# Reading a nanobody interface, mutant by mutant

The target is a DUF5348 domain-containing protein from Ktedonobacterales, possibly one domain of it: MRKRVREGILIRDENKRYCLHELGVPLERALTFTSGYSAEIWLNREWIAGCIEGDGQDYWFFVEGGRRFLLPEHMKARYTELH

The starting binder is a nanobody (VHH): QVQLQESGGGLVQAGGSLRLSCAVSGSISNIVSVDWYRQAPGKQRELVASLASDGDTAYADSVKGRFTITRDNAKNTVYLQMNSLKPEDTAVYYCHALKLRSRGSYGYSTYWGQGTQVTVSS

Predicted structure:
């Protein structure tokens, strides 16, 4: 079993969902984040781990330790998946 | 608001080379990648090569080692150097750009060129 790290830029689609734009991946195949995804965001020169949750209007990023903020757009993010 | 114009396609013998150009004009701020796609008759369009604004590149497995994507910032032009061409590379090649909308606006914009035919004969 191998981990695959997918890294890209968060962009919002027309349905206000966040997609991961990875270089070399067509947007039609971009990962779309929904509630329950664990991810990392590049913020203040470090990778911040957290969980993505939707509230019906916006998506929030819940950081370990209980802090939360609106999921930032145009920010670098990565998602680790198991194969 | 972004215009993409491809050039450099044509007929070439297998094993030969071509260089495609994509001239980028218009409102080019916030373009985060310029890409080459291709579509052969009867097939789905496929991503061939990508160039990020920070200089990173990515290639389809079928073209790695043979194709190179580069940029000339002075000319706002992106190139696809295609070497060791095979009949399977025959397709219409399209330039594509991804532009992020300003922060606080939803979505992104994509732009396509008209395409340039590449034909690789045996």
């Amino acid at each position: 079993m191998r981990k695959r790290v997918r890294e890209g830029i968060l962009i919002r689609d027309e349905n206000k969902r966040y997609c991961l734009h990875e270089l070399g991946v067509p947007l039609e195949r971009a990962l779309t984040f929904t509630s329950g995804y664990s991810a990392e965001i590049w913020l203040n020169r470090e990778w911040i781990a957290g969980c993505i949750e939707g509230d019906g209007q916006d998506y929030w990023f819940f950081v370990e330790g209980g802090r939360r903020f609106l999921l930032p757009e145009h920010m670098k993010a990565r998602y680790t998946e198991l194969h | 608001q972004v215009q993409l114009q491809e050039s450099g396609g044509g007929l070439v013998q297998a094993g030969g080379s071509l260089r495609l150009s994509c001239a980028v004009s218009g409102s080019i701020s916030n373009i985060v990648s310029v890409d080459w796609y291709r579509q052969a008759p009867g097939k789905q369009r496929e991503l061939v090569a990508s160039l990020a604004s920070d200089g990173d590149t990515a290639y389809a497995d079928s073209v790695k080692g043979r194709f190179t994507i580069t940029r000339d910032n002075a000319k706002n032009t992106v190139y696809l150097q295609m070497n060791s061409l095979k009949p399977e590379d025959t397709a219409v090649y399209y330039c594509h750009a991804l532009k992020l909308r300003s922060r606080g606006s939803y979505g992104y914009s994509t732009y396509w060129g008209q395409g340039t035919q590449v034909t690789v004969s045996s």

The site spans target strand residues I9, I11–D13, K16, C19, H21 and H74, and loop residues E14, L23–E28, D58 and E73. Numbering runs sequentially along each chain, without an antibody scheme.

Every structure and verdict here comes from a computer model, with no assay behind it. Each mutant is built on and compared with the reference, the best design so far. All replacements are in the binder.

## 1. V32I + S33V + D56N + Y108W

How do these changes across all three CDRs fare?

Result: The mutant is more likely to bind, by the model, and becomes the reference. In CDR3, W108 keeps tyrosine's contacts with target I11 and L27 and adds R12, D13 and C19. In CDR1, V33 rests against target H21 and L23, which serine only grazed. Binder I32 and N56 remain peripheral. Broader nonpolar contact plausibly helps, though no replacement is isolated.

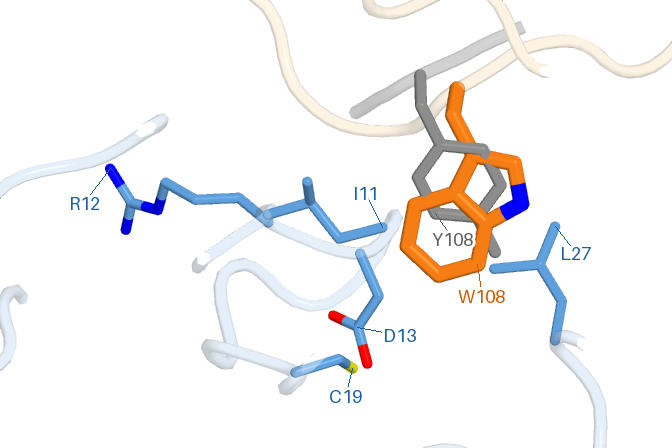
Y108W beside target I11, R12, D13, C19 and L27, with the old side chain gray, the new one orange and the target blue. Here and below, any dashes link polar atoms that lie close in one sampled model; a bond that most other predictions lack is treated as absent in the text.

## 2. L100R

What does arginine do at this CDR3 position?

Result: Predicted binding becomes far less likely. Leucine lay against target I11 and H74, whereas the mutant has no reliable pose. A long, charged side chain probably suits that partly hydrophobic patch poorly.

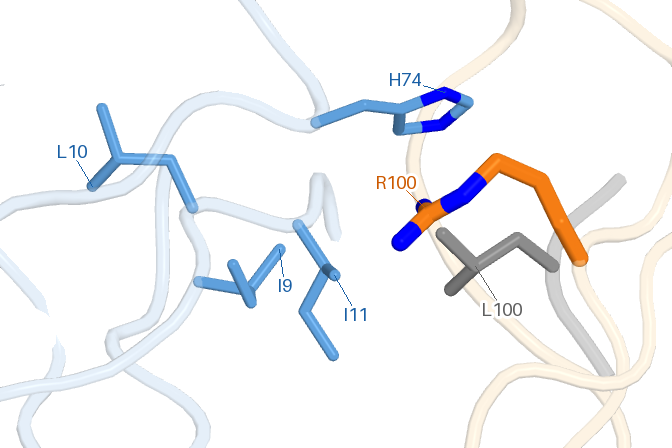
L100R overlaid on the reference pose, near target I11 and H74.

## 3. S50K + A52G

What follows from changing two small CDR2 residues?

Result: The model finds this mutant much less likely to bind and cannot place it confidently. Both original residues touch target L23. Lysine could crowd that leucine, while glycine removes a contacting methyl group.

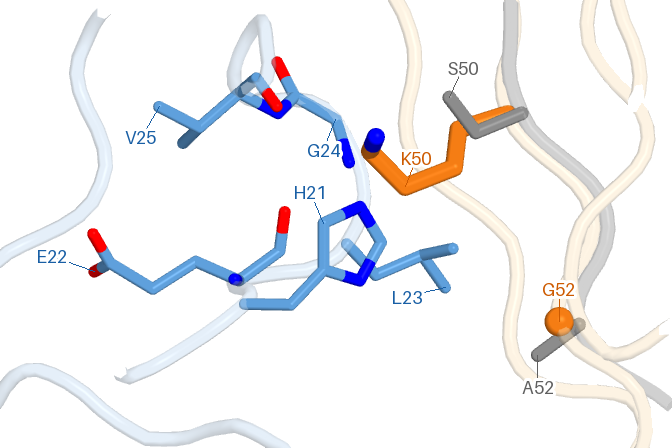
S50K + A52G overlaid on the reference pose, near target H21–V25.

## 4. L100K + G107K

How does CDR3 respond to two lysines?

Result: The modelled chance of binding drops sharply, leaving no dependable pose. Lysine at 100 may repeat arginine's mismatch with target I11. Binder G107 forms a backbone-to-backbone hydrogen bond with target R12, a close approach that a side chain might obstruct.

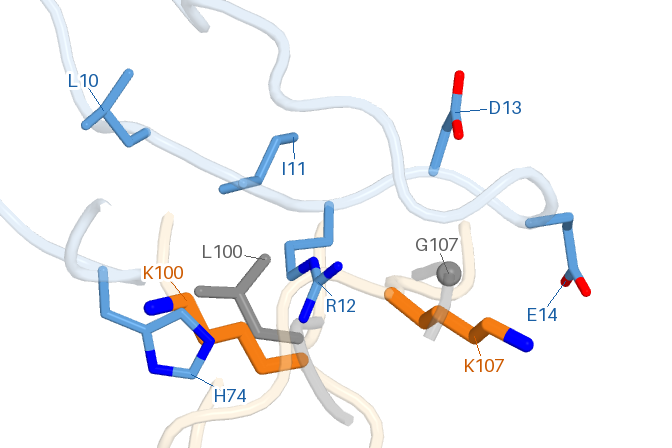
L100K + G107K overlaid on the reference pose, near target I11, R12 and H74.

## 5. S50R

Does arginine suit this CDR2 position?

Result: By the model, the mutant is far less likely to bind. Serine sits against target L23, but with arginine the pose is uncertain, suggesting a poor fit for bulk, positive charge or both.

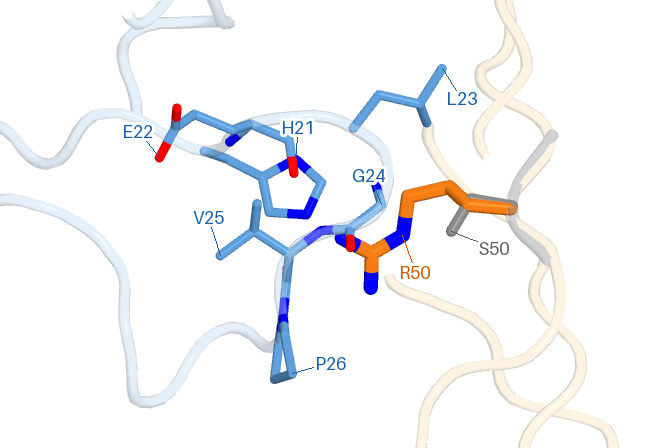
S50R overlaid on the reference pose, near target H21–P26.

## 6. S50K

What does lysine do with binder A52 left in place?

Result: Binding is again predicted to be much less likely, with no settled pose. Lysine beside target L23 is thus enough to account for mutant 3, and the effect of A52G remains unknown.

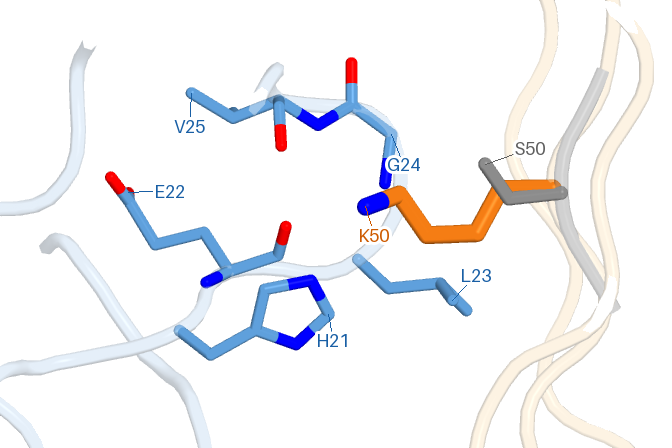
S50K overlaid on the reference pose, near target H21–V25.

## 7. S109D + T110R

What do opposite charges late in CDR3 do?

Result: The model rates this mutant more likely to bind, making it the reference. Threonine only brushed target L27, but R110 lies against it and forms a salt bridge with target E28. Binder D109, like serine, has no lasting target contact. Elsewhere, binder Y106 gains target E14, and binder V33 loses L23. The salt bridge is a plausible cause, though the replacements are not separated.

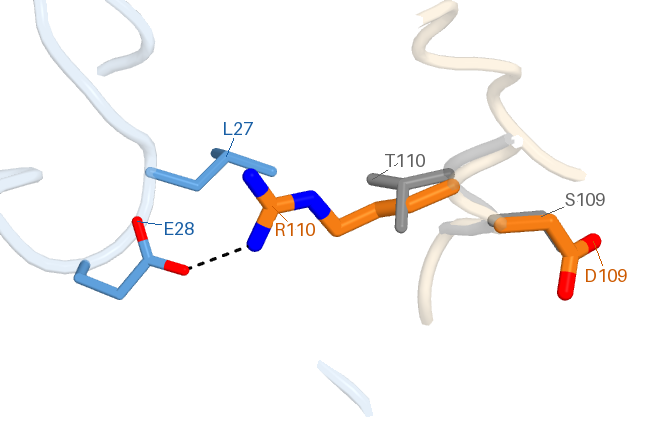
S109D + T110R with target L27 and E28.

## 8. L98I + L100P + Y106F + R110G

How does this reworked CDR3 compare?

Result: It is far less likely to bind, by the model, and its placement is unclear. All four positions carry contacts, including L98 with target H21 and L27, and Y106 with target R12, E14 and K16. Glycine cannot keep the E28 salt bridge and proline may distort the loop, but the blame cannot be divided.

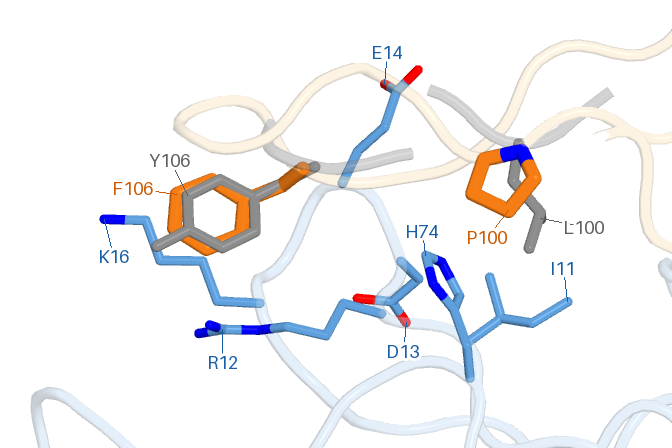
Y106F and L100P near target I11, R12, E14, K16 and H74.

## 9. V33I + S50E + L51R + L98R

What happens with a larger CDR1 residue and three new charges?

Result: The predicted likelihood of binding falls steeply, and no convincing pose emerges. Binder V33 touched target H21, and L51 grazed L23. Glutamate at 50 and arginine at 98 put charges where target L23 and L27 were contacted, possibly an unfavorable setting.

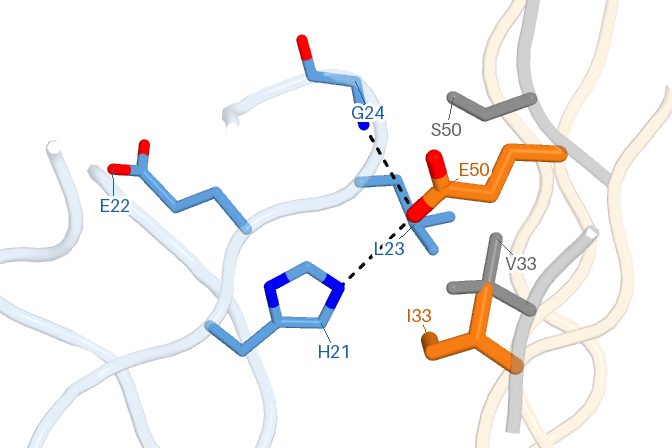
S50E and V33I near target H21–G24.

## 10. T57W + G107K

What comes of larger residues in CDR2 and CDR3?

Result: This mutant is much less likely to bind in the model, which finds no trustworthy pose. Binder T57 only skims target L23. Disturbing G107's hydrogen bond to target R12 is a reasonable suspicion, but tryptophan could also contribute.

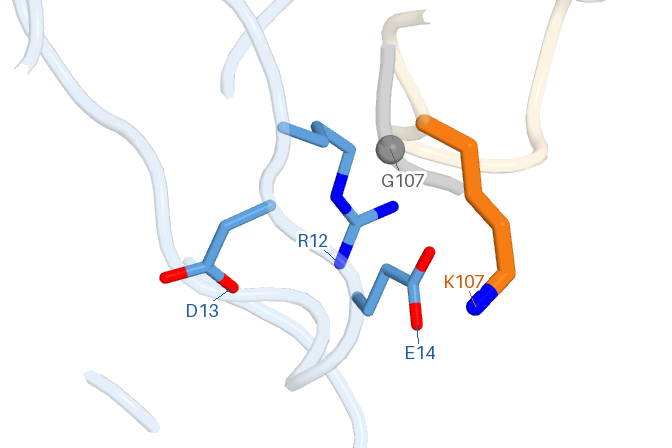
G107K overlaid on the reference pose, near target R12, D13 and E14.

## 11. R101V

How does valine compare with this CDR3 arginine?

Result: The model makes binding far less likely. Arginine's salt bridge with target E14 disappears, and valine merely brushes target E73 and H74. Binder Y106 also loses target R12 and K16, suggesting that R101 helps position the loop.

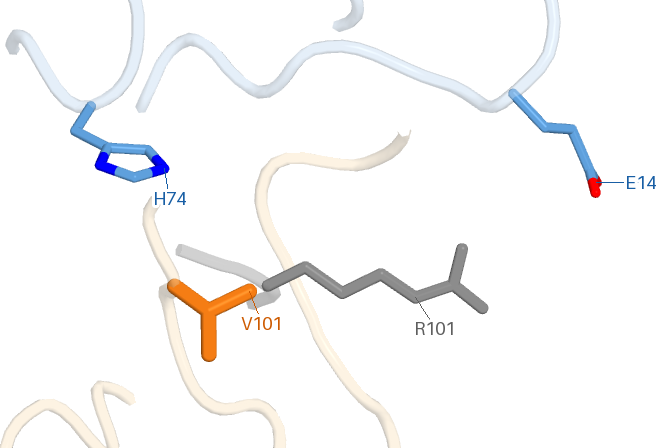
R101V with target E14 and H74.

## 12. L98M + Y106K

What do two flexible side chains do in CDR3?

Result: Binding looks much less likely to the model, with the pose unresolved. Methionine changes the shape presented to target H21 and L27. Lysine replaces a ring lying against target R12, E14 and K16, and the two basic residues might repel it.

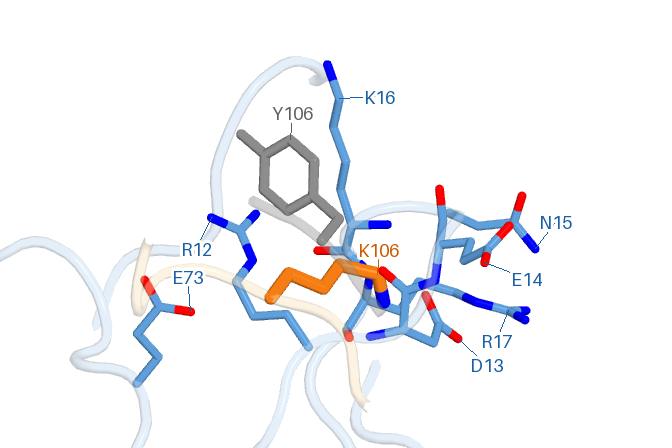
Y106K overlaid on the reference pose, near target R12, E14 and K16.

## 13. L98A + R103L + Y106F + G107H

How does this CDR3 combination fare?

Result: The mutant is predicted to be far less likely to bind and lacks a credible pose. Binder R103 had no stable target contact. Alanine offers less surface to target H21 and L27, phenylalanine drops a hydroxyl, and histidine may crowd target R12. Any could matter.

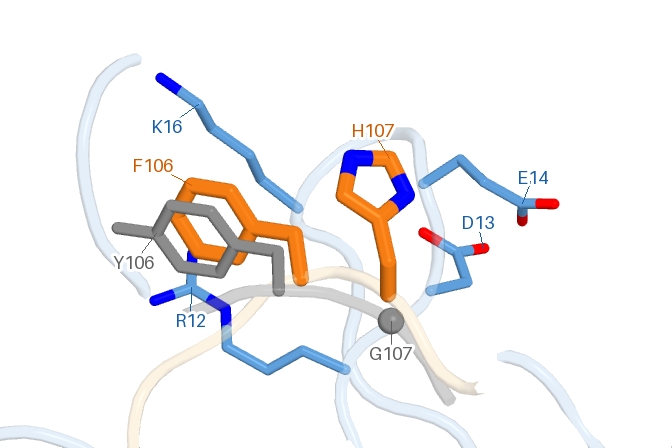
Y106F and G107H near target R12, D13, E14 and K16.

## 14. N56S + S105L

What do these CDR2 and CDR3 replacements change?

Result: The mutant is about as likely to bind, by the model, so the reference stays. Position 56 still grazes target L23, and neither residue at 105 holds a target contact, which fits the unchanged outcome.

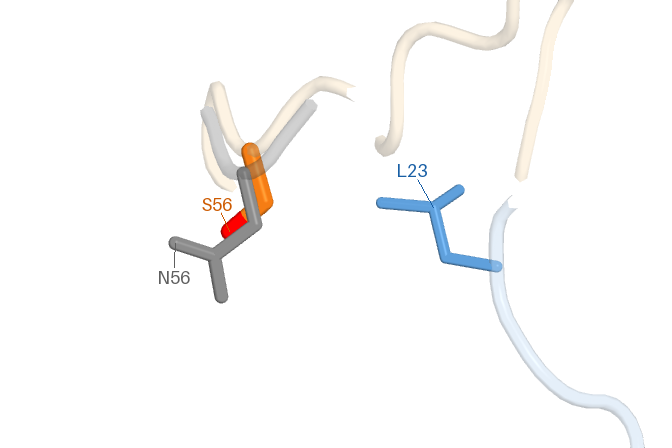
N56S near target L23.

## 15. L51M

What does methionine do at this CDR2 position?

Result: Binding becomes more likely, by the model, and this mutant is the new reference. Leucine and methionine both touch target L23 only lightly, so the contacts do not explain the gain.

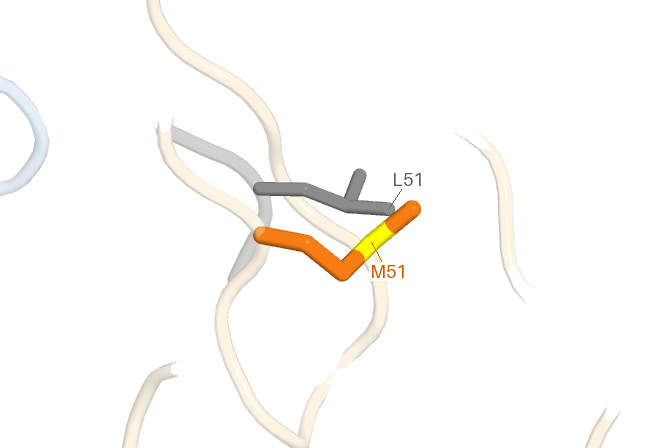
L51M, with no target residue close enough to draw.

## 16. L98W + W108M

What if CDR3 gains tryptophan at one position and loses it at another?

Result: The model judges binding far less likely and gives no firm pose. Tryptophan at 98 may be too large beside target H21 and L27, while methionine probably cannot match W108's spread over I11, R12, D13, C19 and L27.

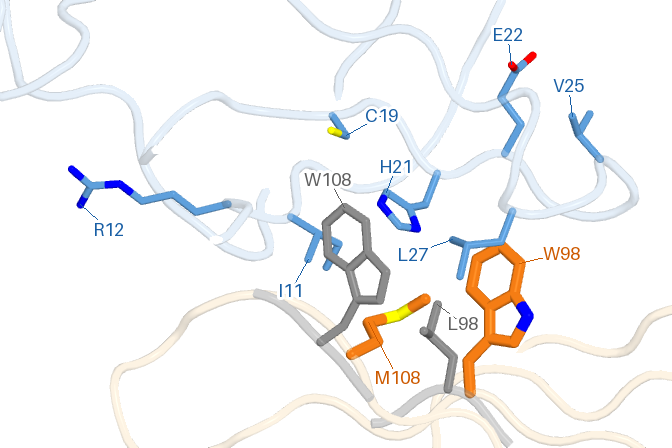
L98W + W108M near target I11, R12, C19, H21 and L27.

## 17. T57V + Y106Q

What follows from valine in CDR2 and glutamine in CDR3?

Result: This mutant is much less likely to bind, by the model. Position 57 still skims target L23. Q106 keeps target R12 and K16 but loses E14. Binder R103 now touches target H74, and G104's backbone hydrogen-bonds to target E73. Losing the ring may rearrange the loop, though T57V is not ruled out.

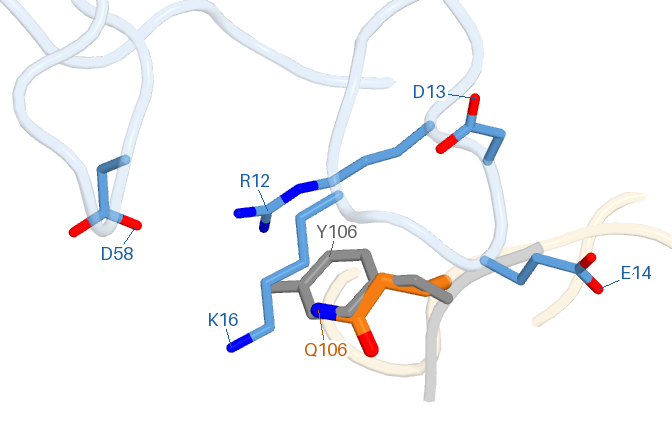
Y106Q near target R12, E14, K16 and D58.

## The resulting design

Mutant 15 is the overall best, carrying V32I + S33V + L51M + D56N + Y108W + S109D + T110R. By the model, it is far more likely to bind than the start, with a confidently predicted interface.

Its sequence is: QVQLQESGGGLVQAGGSLRLSCAVSGSISNIIVVDWYRQAPGKQRELVASMASDGNTAYADSVKGRFTITRDNAKNTVYLQMNSLKPEDTAVYYCHALKLRSRGSYGWDRYWGQGTQVTVSS

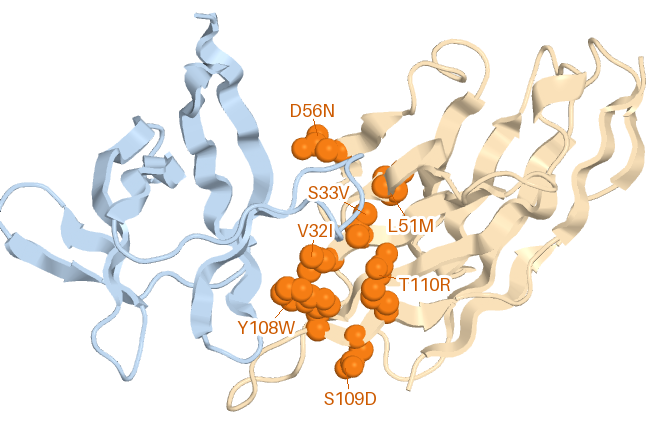
The final complex, with the target pale blue, the binder pale orange and side chains that differ from the start as orange spheres.

## What this target wants

The predictions favor a largely nonpolar CDR3 surface: L98 on target H21 and L27, L100 on I11, E73 and H74, and a broad W108 between I11 and L27. Alongside it, they favor aromatic Y106 against target R12, E14 and K16, and G107 for backbone pairing with R12.

Small binder residues S50, A52 and A58 surround target L23, while framework L47 covers G24–P26. In CDR1, hydrophobic I32 and V33 meet target H74 and H21. Methionine is preferred to leucine at binder position 51, for unclear reasons.

Arginine is favored where it can reach a glutamate: binder R110 at target E28, and R101 at E14, although that second bridge is not among the final design's main contacts.

The model argues against lysine or arginine at 50, arginine at 100 and valine at 101. Every mutant altering 98, 106 or 107 also fares far worse, but always with other replacements present, so those warnings are less certain.